Researcher: The target is a winged helix-turn-helix domain-containing protein from Acidobacteriota: MDAMATVEEIGTAAGIVWRFLRAEGPATLTSTERSVSLPRSLVSMALGWLAREGKLVVEIGERSVHYSVTD

The starting nanobody, numbered sequentially, is: QVKLQQSGGGLVQPGGSLRLSCAASESISSAIALGWYRQAPGNQRELVATILISGRTYYADSVKGRFTISRDNAKNTVYLQMNNLEPGDTAVYYCNLLNDKGPPGFVQYWGQGTQVTVSS

Modeller: All structures and effects on binding here are predictions, presumably reasonable guesses, and none is measured.

Researcher: What does p.Thr50Trp + p.Arg56Lys + p.Tyr58Gln do? In the nanobody's CDR2, Thr50 rests on target Pro39, and Tyr58 contacts target Ala3 and Pro39. Arg56 lies along target Ala3 to Ala5 and forms a salt bridge with Glu9.

Modeller: The combination is predicted to destabilize the complex greatly. No reliable pose emerges, and the three mutations' effects cannot be separated.

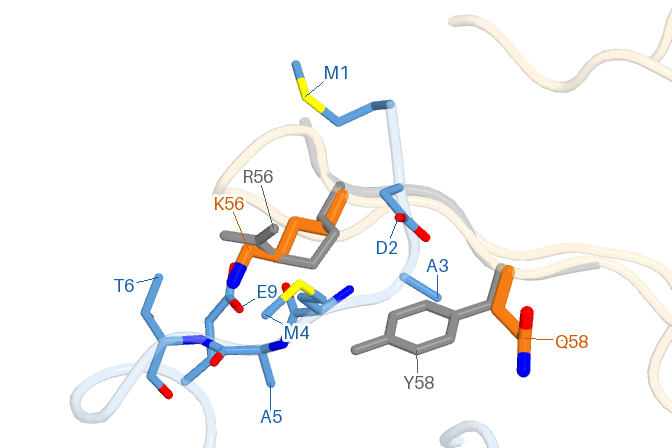
p.Arg56Lys + p.Tyr58Gln overlaid on the parent's pose near target Met1 to Thr6 and Glu9, with old side chains gray, new ones orange and target residues blue. These views use one predicted model apiece and draw its polar contacts as dashes; the text follows the consensus of the predictions, so the two can differ.

Researcher: And p.Tyr58Val alone? Besides its packing, the tyrosine hydrogen-bonds to the target's Ala3 backbone.

Modeller: It comes out far behind in the prediction, without a dependable pose. Valine is probably too short to replace the ring against target Pro39, and it has no hydroxyl.

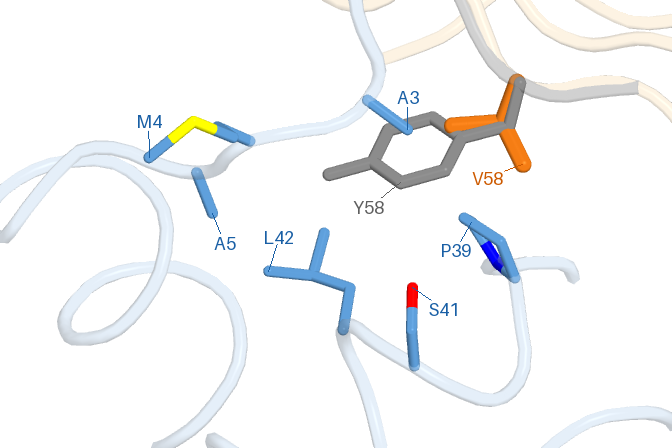
p.Tyr58Val overlaid near target Ala3, Pro39 and Leu42.

Researcher: What about p.Arg56Phe + p.Gln108Ser? Arg56 also hydrogen-bonds to the target's Met4 backbone, while Gln108 in CDR3 bonds to target Ser37 and the Ser35 backbone.

Modeller: This is computed to be strongly unfavorable, and the binder's placement is uncertain. Phenylalanine cannot make those bonds and serine has little reach, so either could contribute.

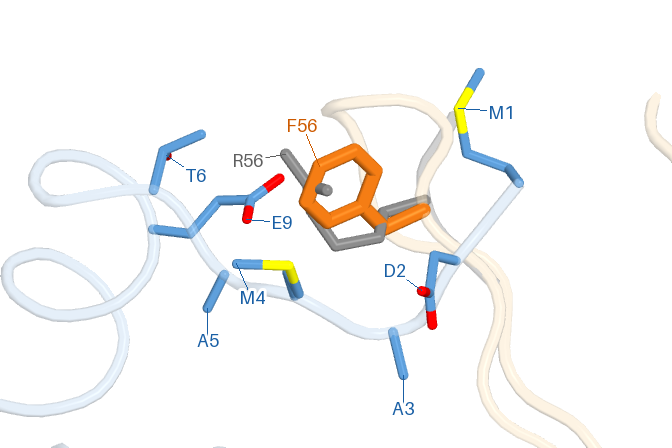
p.Arg56Phe overlaid near target Met1 to Thr6 and Glu9.

Researcher: Take p.Leu52Tyr + p.Arg56Leu + p.Asp100Gln. Leu52 in CDR2 sits against target Glu9 and Leu42. Arg56 pairs with target Glu9, and Asp100 in CDR3 with target Arg19.

Modeller: The design falls far behind in the prediction, with no trustworthy pose. Two charges go and a bulkier ring arrives, leaving the cause open.

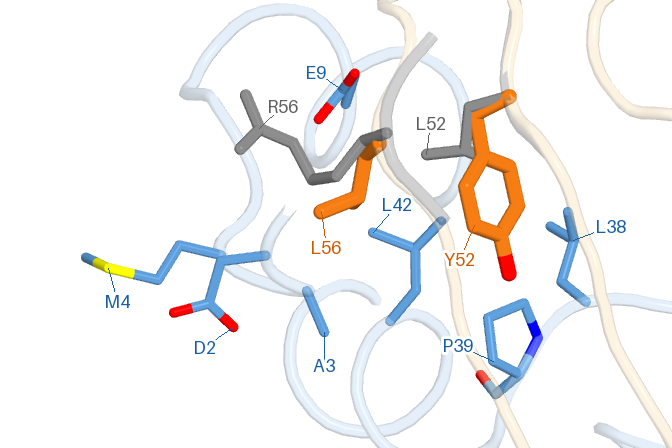
p.Leu52Tyr + p.Arg56Leu overlaid near target Met4, Glu9 and Leu42.

Researcher: How does p.Arg56Asp + p.Asn96Asp + p.Gly105Lys fare? Arg56 has its Glu9 salt bridge, while in CDR3, Asn96 grazes target Ser37 and Gly105 grazes target Arg19.

Modeller: It is computed to be unfavorable, and the nanobody docks differently. Asp56 has no lasting contact, Asp96 forms a salt bridge with target Arg19, and Lys105 brushes target Lys55. Repulsion between Asp56 and target Glu9 might discourage the original pose.

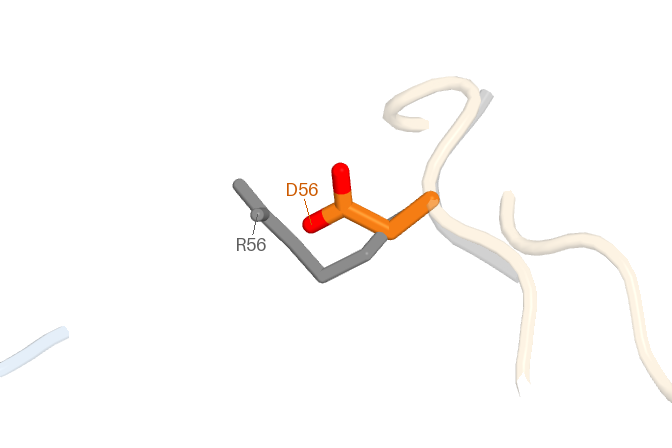
p.Arg56Asp with the old binder laid onto the new pose, and no target residue close enough to draw.

Researcher: What if p.Tyr58Asn replaces the ring touching target Ala3 and Pro39?

Modeller: A large destabilization of the complex is predicted, and no pose is convincing. Asparagine can hydrogen-bond, so this result and the valine one suggest that the ring's length and broad surface matter.

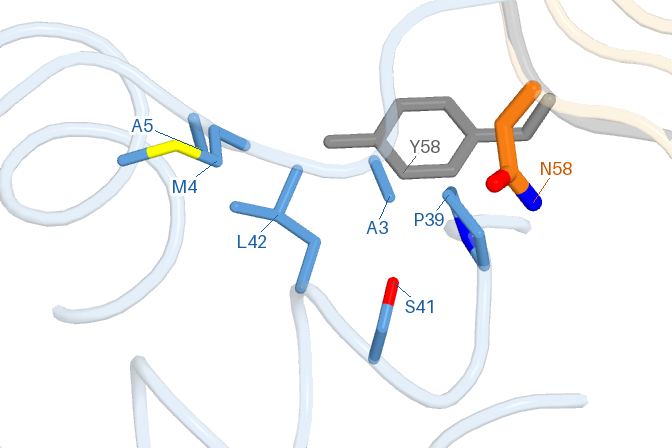
p.Tyr58Asn near target Ala3, Pro39 and Leu42.

Researcher: And p.Gln108Glu, at the amide bonded to target Ser35 and Ser37?

Modeller: That is computed to be highly unfavorable, leaving the pose unresolved. Glutamate has nearly the same shape but cannot donate a hydrogen bond, which the target's Ser35 backbone carbonyl probably needs.

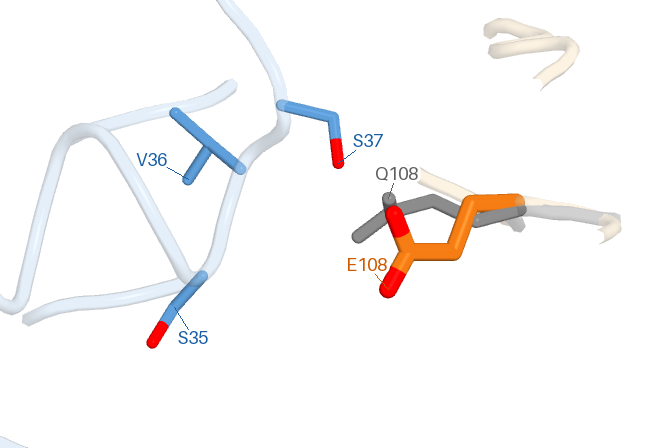
p.Gln108Glu overlaid near target Ser35, Val36 and Ser37.

Researcher: What about p.Ile53Gln? This CDR2 isoleucine has no persistent contact with the target.

Modeller: It comes out ahead in the prediction and becomes the parent. Gln53 has no persistent contact either, so contacts don't explain the gain.

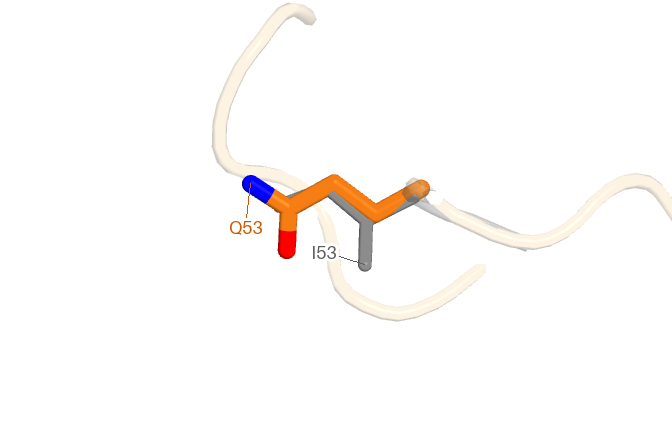
p.Ile53Gln, with no target residue close enough to draw.

Researcher: On that parent, what does p.Ile32Leu do? Ile32 in CDR1 leans on the target's helical residues Thr12 and Ile16.

Modeller: It is predicted to destabilize the complex substantially. Leu32 keeps Thr12 but loses Ile16. In these surroundings, moving the side chain's branch point seems to spoil the fit.

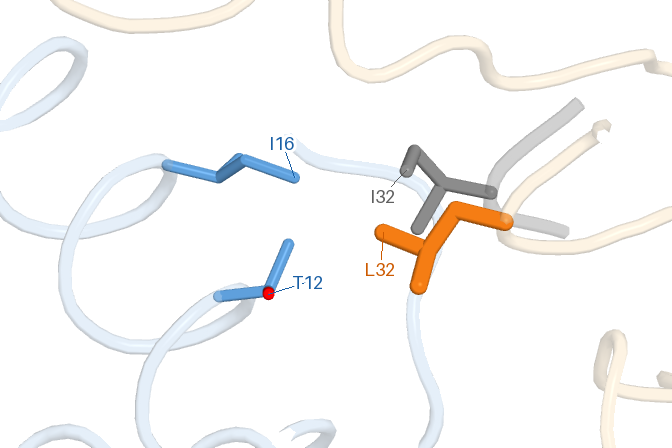
p.Ile32Leu beside target Thr12 and Ile16.

Researcher: Consider p.Ser54Lys + p.Arg56Asn in CDR2. Ser54 hydrogen-bonds to target Glu9, and Arg56 contacts target Met4, Ala5 and Glu9.

Modeller: The pair lands well behind in the prediction, with no reliable pose. Both polar links to Glu9 are altered at once, and a nearby lysine apparently does not compensate.

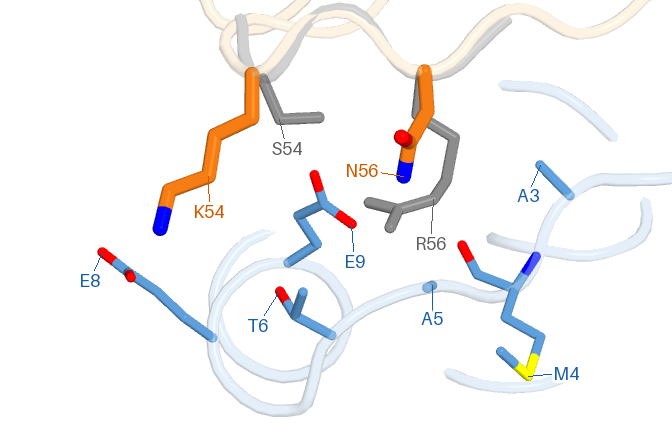
p.Ser54Lys + p.Arg56Asn overlaid near target Met4, Ala5 and Glu9.

Researcher: And p.Pro103Ser + p.Gln108Asp? Pro103 in CDR3 only skims target Arg19, while Gln108 bonds to target Ser35 and Ser37.

Modeller: This is computed to be very unfavorable, and no placement is secure. Aspartate lacks a donor just as glutamate does, though serine may also loosen the loop.

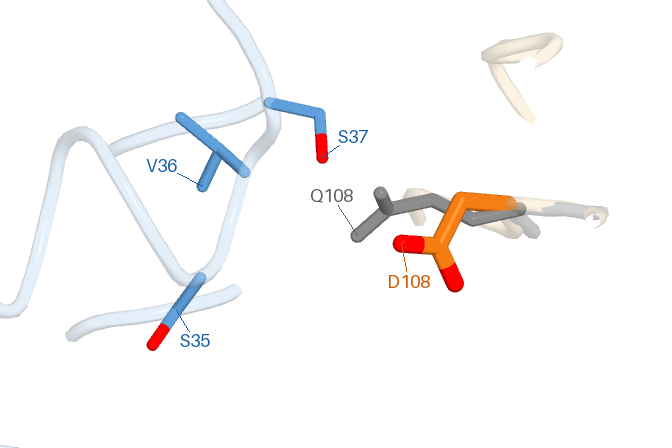
p.Gln108Asp overlaid near target Ser35, Val36 and Ser37.

Researcher: What about p.Ser54Asn + p.Leu98Phe + p.Asp100Ser? Ser54 bonds to target Glu9, Leu98 in CDR3 meets target Leu38, and Asp100 pairs with target Arg19.

Modeller: Together they are predicted to destabilize the complex severely, with no credible pose. Phenylalanine might crowd Leu38, but either of the other mutations could be responsible.

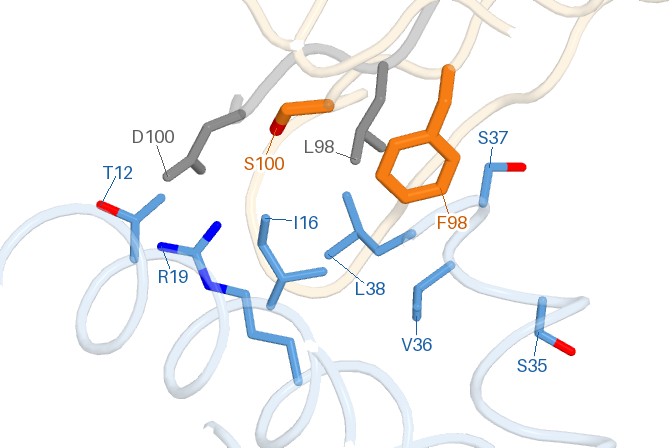
p.Leu98Phe + p.Asp100Ser near target Ile16, Arg19 and Leu38.

Researcher: How about p.Ala33Val + p.Tyr58Asn? Ala33 in CDR1 lightly touches target Leu38, and Tyr58 now rests against target Asp2 and Pro39.

Modeller: It trails far behind in the prediction, again without a firm pose. Asn58 is already unfavorable alone, so this says little about Val33.

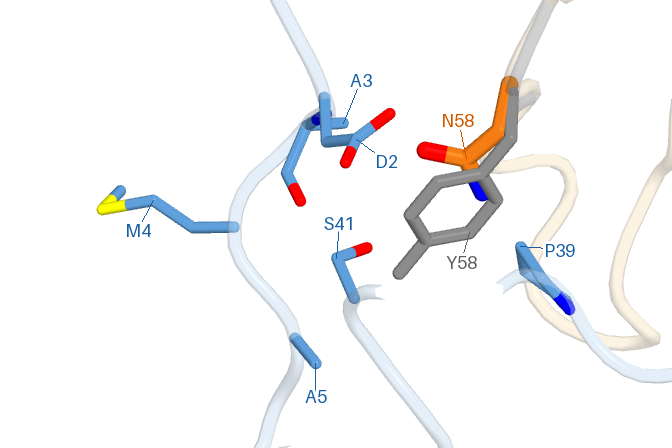
p.Tyr58Asn overlaid near target Asp2, Ala3 and Pro39.

Researcher: What does p.Arg56Ile + p.Gly105Tyr do? Arg56 engages target Met4, Ala5 and Glu9, and the Gly105 backbone hydrogen-bonds to target Arg19.

Modeller: The pair is predicted to stabilize the complex and is carried forward. Ile56 lies against target Ala3, Met4 and Ala5, Tyr105 just brushes Arg19, and the binder's Ser54 gains a backbone hydrogen bond to Glu9. Nonpolar packing may make up for the lost salt bridge, although neither mutation is isolated here.

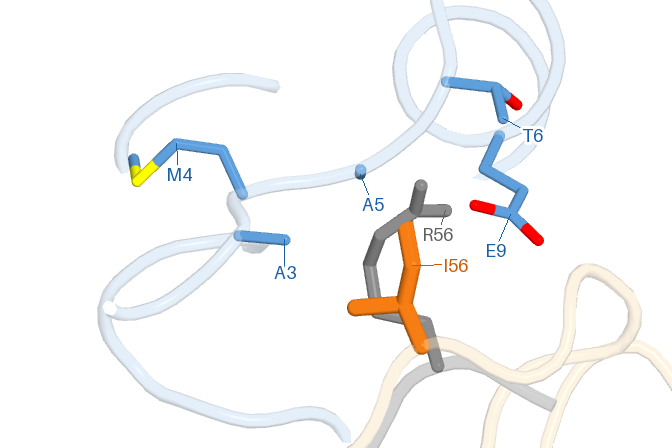
p.Arg56Ile beside target Ala3 to Thr6 and Glu9.

Researcher: And p.Phe106Trp? This CDR3 ring covers target Ile16, Phe20 and Val36.

Modeller: It comes out about level in the prediction, so the parent stays. Trp106 keeps Ile16 and Val36 and exchanges Phe20 for Arg19, apparently an even trade.

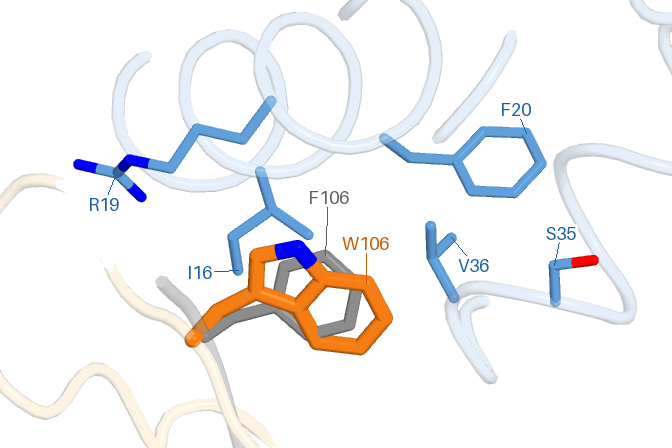
p.Phe106Trp among target Ile16, Arg19, Phe20 and Val36.

Researcher: What about p.Ile32Leu + p.Asp100Pro + p.Phe106Trp? Ile32 touches target Thr12 and Ile16, Asp100 pairs with target Arg19, and Phe106 covers target Ile16, Phe20 and Val36.

Modeller: This set is computed to be favorable and becomes the parent. Leu32 now nestles against target Glu9, Thr12, Ala13 and Leu38. Pro100 gives up the salt bridge and rests on Thr12, while Trp106 meets Ile16, Arg19 and Val36. The binder's Gln53 adds a backbone hydrogen bond to Glu9. Since Leu32 alone is unfavorable in an earlier parent and Trp106 alone is neutral, these residues probably depend on their neighbors for a good fit.

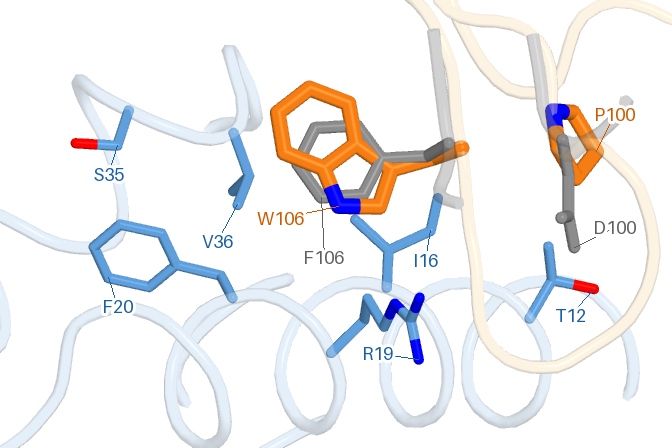
p.Asp100Pro + p.Phe106Trp near target Thr12, Ile16, Arg19 and Val36.

Researcher: From there, what does p.Leu32Pro do to the side chain set against target Glu9, Thr12, Ala13 and Leu38?

Modeller: It is predicted to destabilize the complex heavily. Pro32 scarcely reaches Thr12 and the pose shifts. The binder's Leu98, Pro100 and Trp106 lose target Ile16, Thr12 and Val36, respectively, suggesting that position 32 helps seat CDR3 too.

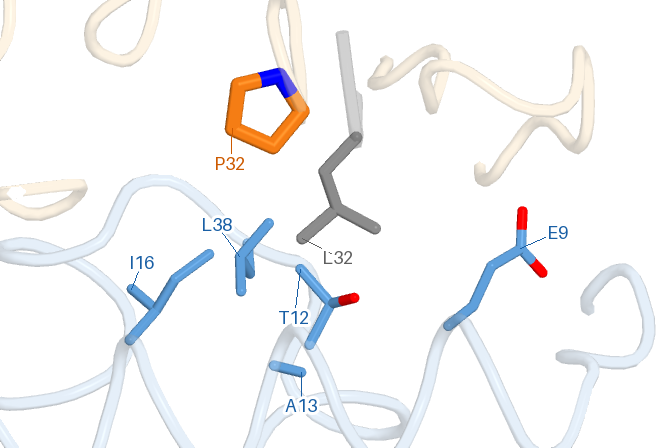
p.Leu32Pro near target Glu9, Thr12, Ala13 and Leu38.

Researcher: And the reversion p.Ile56Arg? Ile56 lies along target Ala3, Met4 and Ala5.

Modeller: It comes out far behind in the prediction. Arginine keeps that packing and recovers both the Met4 backbone bond and the Glu9 salt bridge, so contacts don't explain the loss. Perhaps those bonds fail to repay the cost of ordering a flexible side chain and stripping water from its charge.

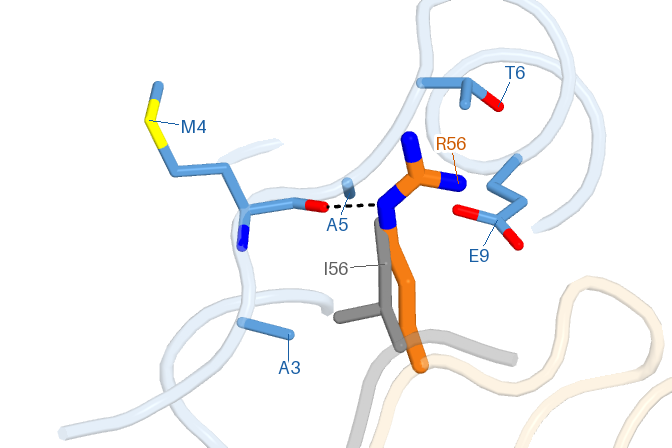
p.Ile56Arg beside target Ala3 to Thr6 and Glu9.

Researcher: What about p.Ser30Asn + p.Ile56Ser + p.Tyr105Gly? Ser30 in CDR1 has no regular target contact, Ile56 covers target Ala3 to Ala5, and Tyr105 now rests on target Arg19.

Modeller: This is computed to be unfavorable. Asn30 stays unengaged, Ser56 only hydrogen-bonds to the target's Met4 backbone, and Gly105 hardly reaches Arg19. The binder's Pro100 and Trp106 also lose target Thr12 and Val36. Reduced packing is a plausible cause, though it cannot be assigned to one mutation.

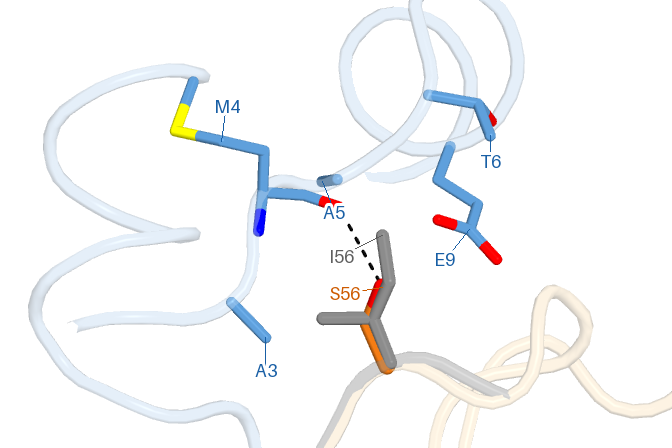
p.Ile56Ser beside target Ala3 to Thr6 and Glu9.

Researcher: Which design is best overall?

Modeller: The one carrying p.Ile32Leu + p.Ile53Gln + p.Arg56Ile + p.Asp100Pro + p.Gly105Tyr + p.Phe106Trp. It comes out far ahead of the start in the prediction, with a confidently modelled interface. Its sequence is: QVKLQQSGGGLVQPGGSLRLSCAASESISSALALGWYRQAPGNQRELVATILQSGITYYADSVKGRFTISRDNAKNTVYLQMNNLEPGDTAVYYCNLLNPKGPPYWVQYWGQGTQVTVSS

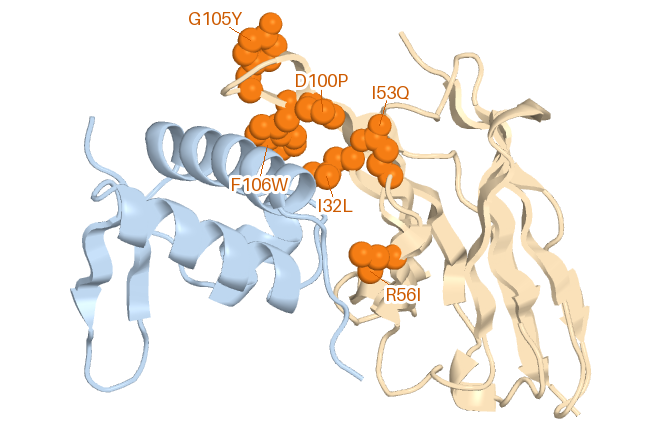
The final complex, with the target pale blue, the binder pale orange and side chains that differ from the start as orange spheres.

Researcher: So what does this target want from a binder?

Modeller: The predictions favor close packing along the target's helix from Glu9 to Arg19, supplied by binder Leu32, Leu98, Pro100, Tyr105 and Trp106. Position 106 accepts either phenylalanine or tryptophan, whereas leucine at 32 is favored only in the later setting. In CDR2, they favor isoleucine at 56 against target Ala3 to Ala5 and tyrosine at 58 against Pro39, which binder Leu47 and Thr50 also touch. Leu52 covers target Leu42, and glutamine is preferred to isoleucine at 53 for unclear reasons.

The modelled polar contacts come from uncharged groups. Binder Ser54 and the Gln53 backbone bond to target Glu9, Gln108 to target Ser35 and Ser37, and framework Tyr37 and Gln44 to target Ser37 and Arg34, respectively. The predictions argue against smaller side chains at 58, an acid at 108, proline at 32 and restoring arginine at 56. The best design has neither starting salt bridge, so fit appears to matter more here than pairing charges.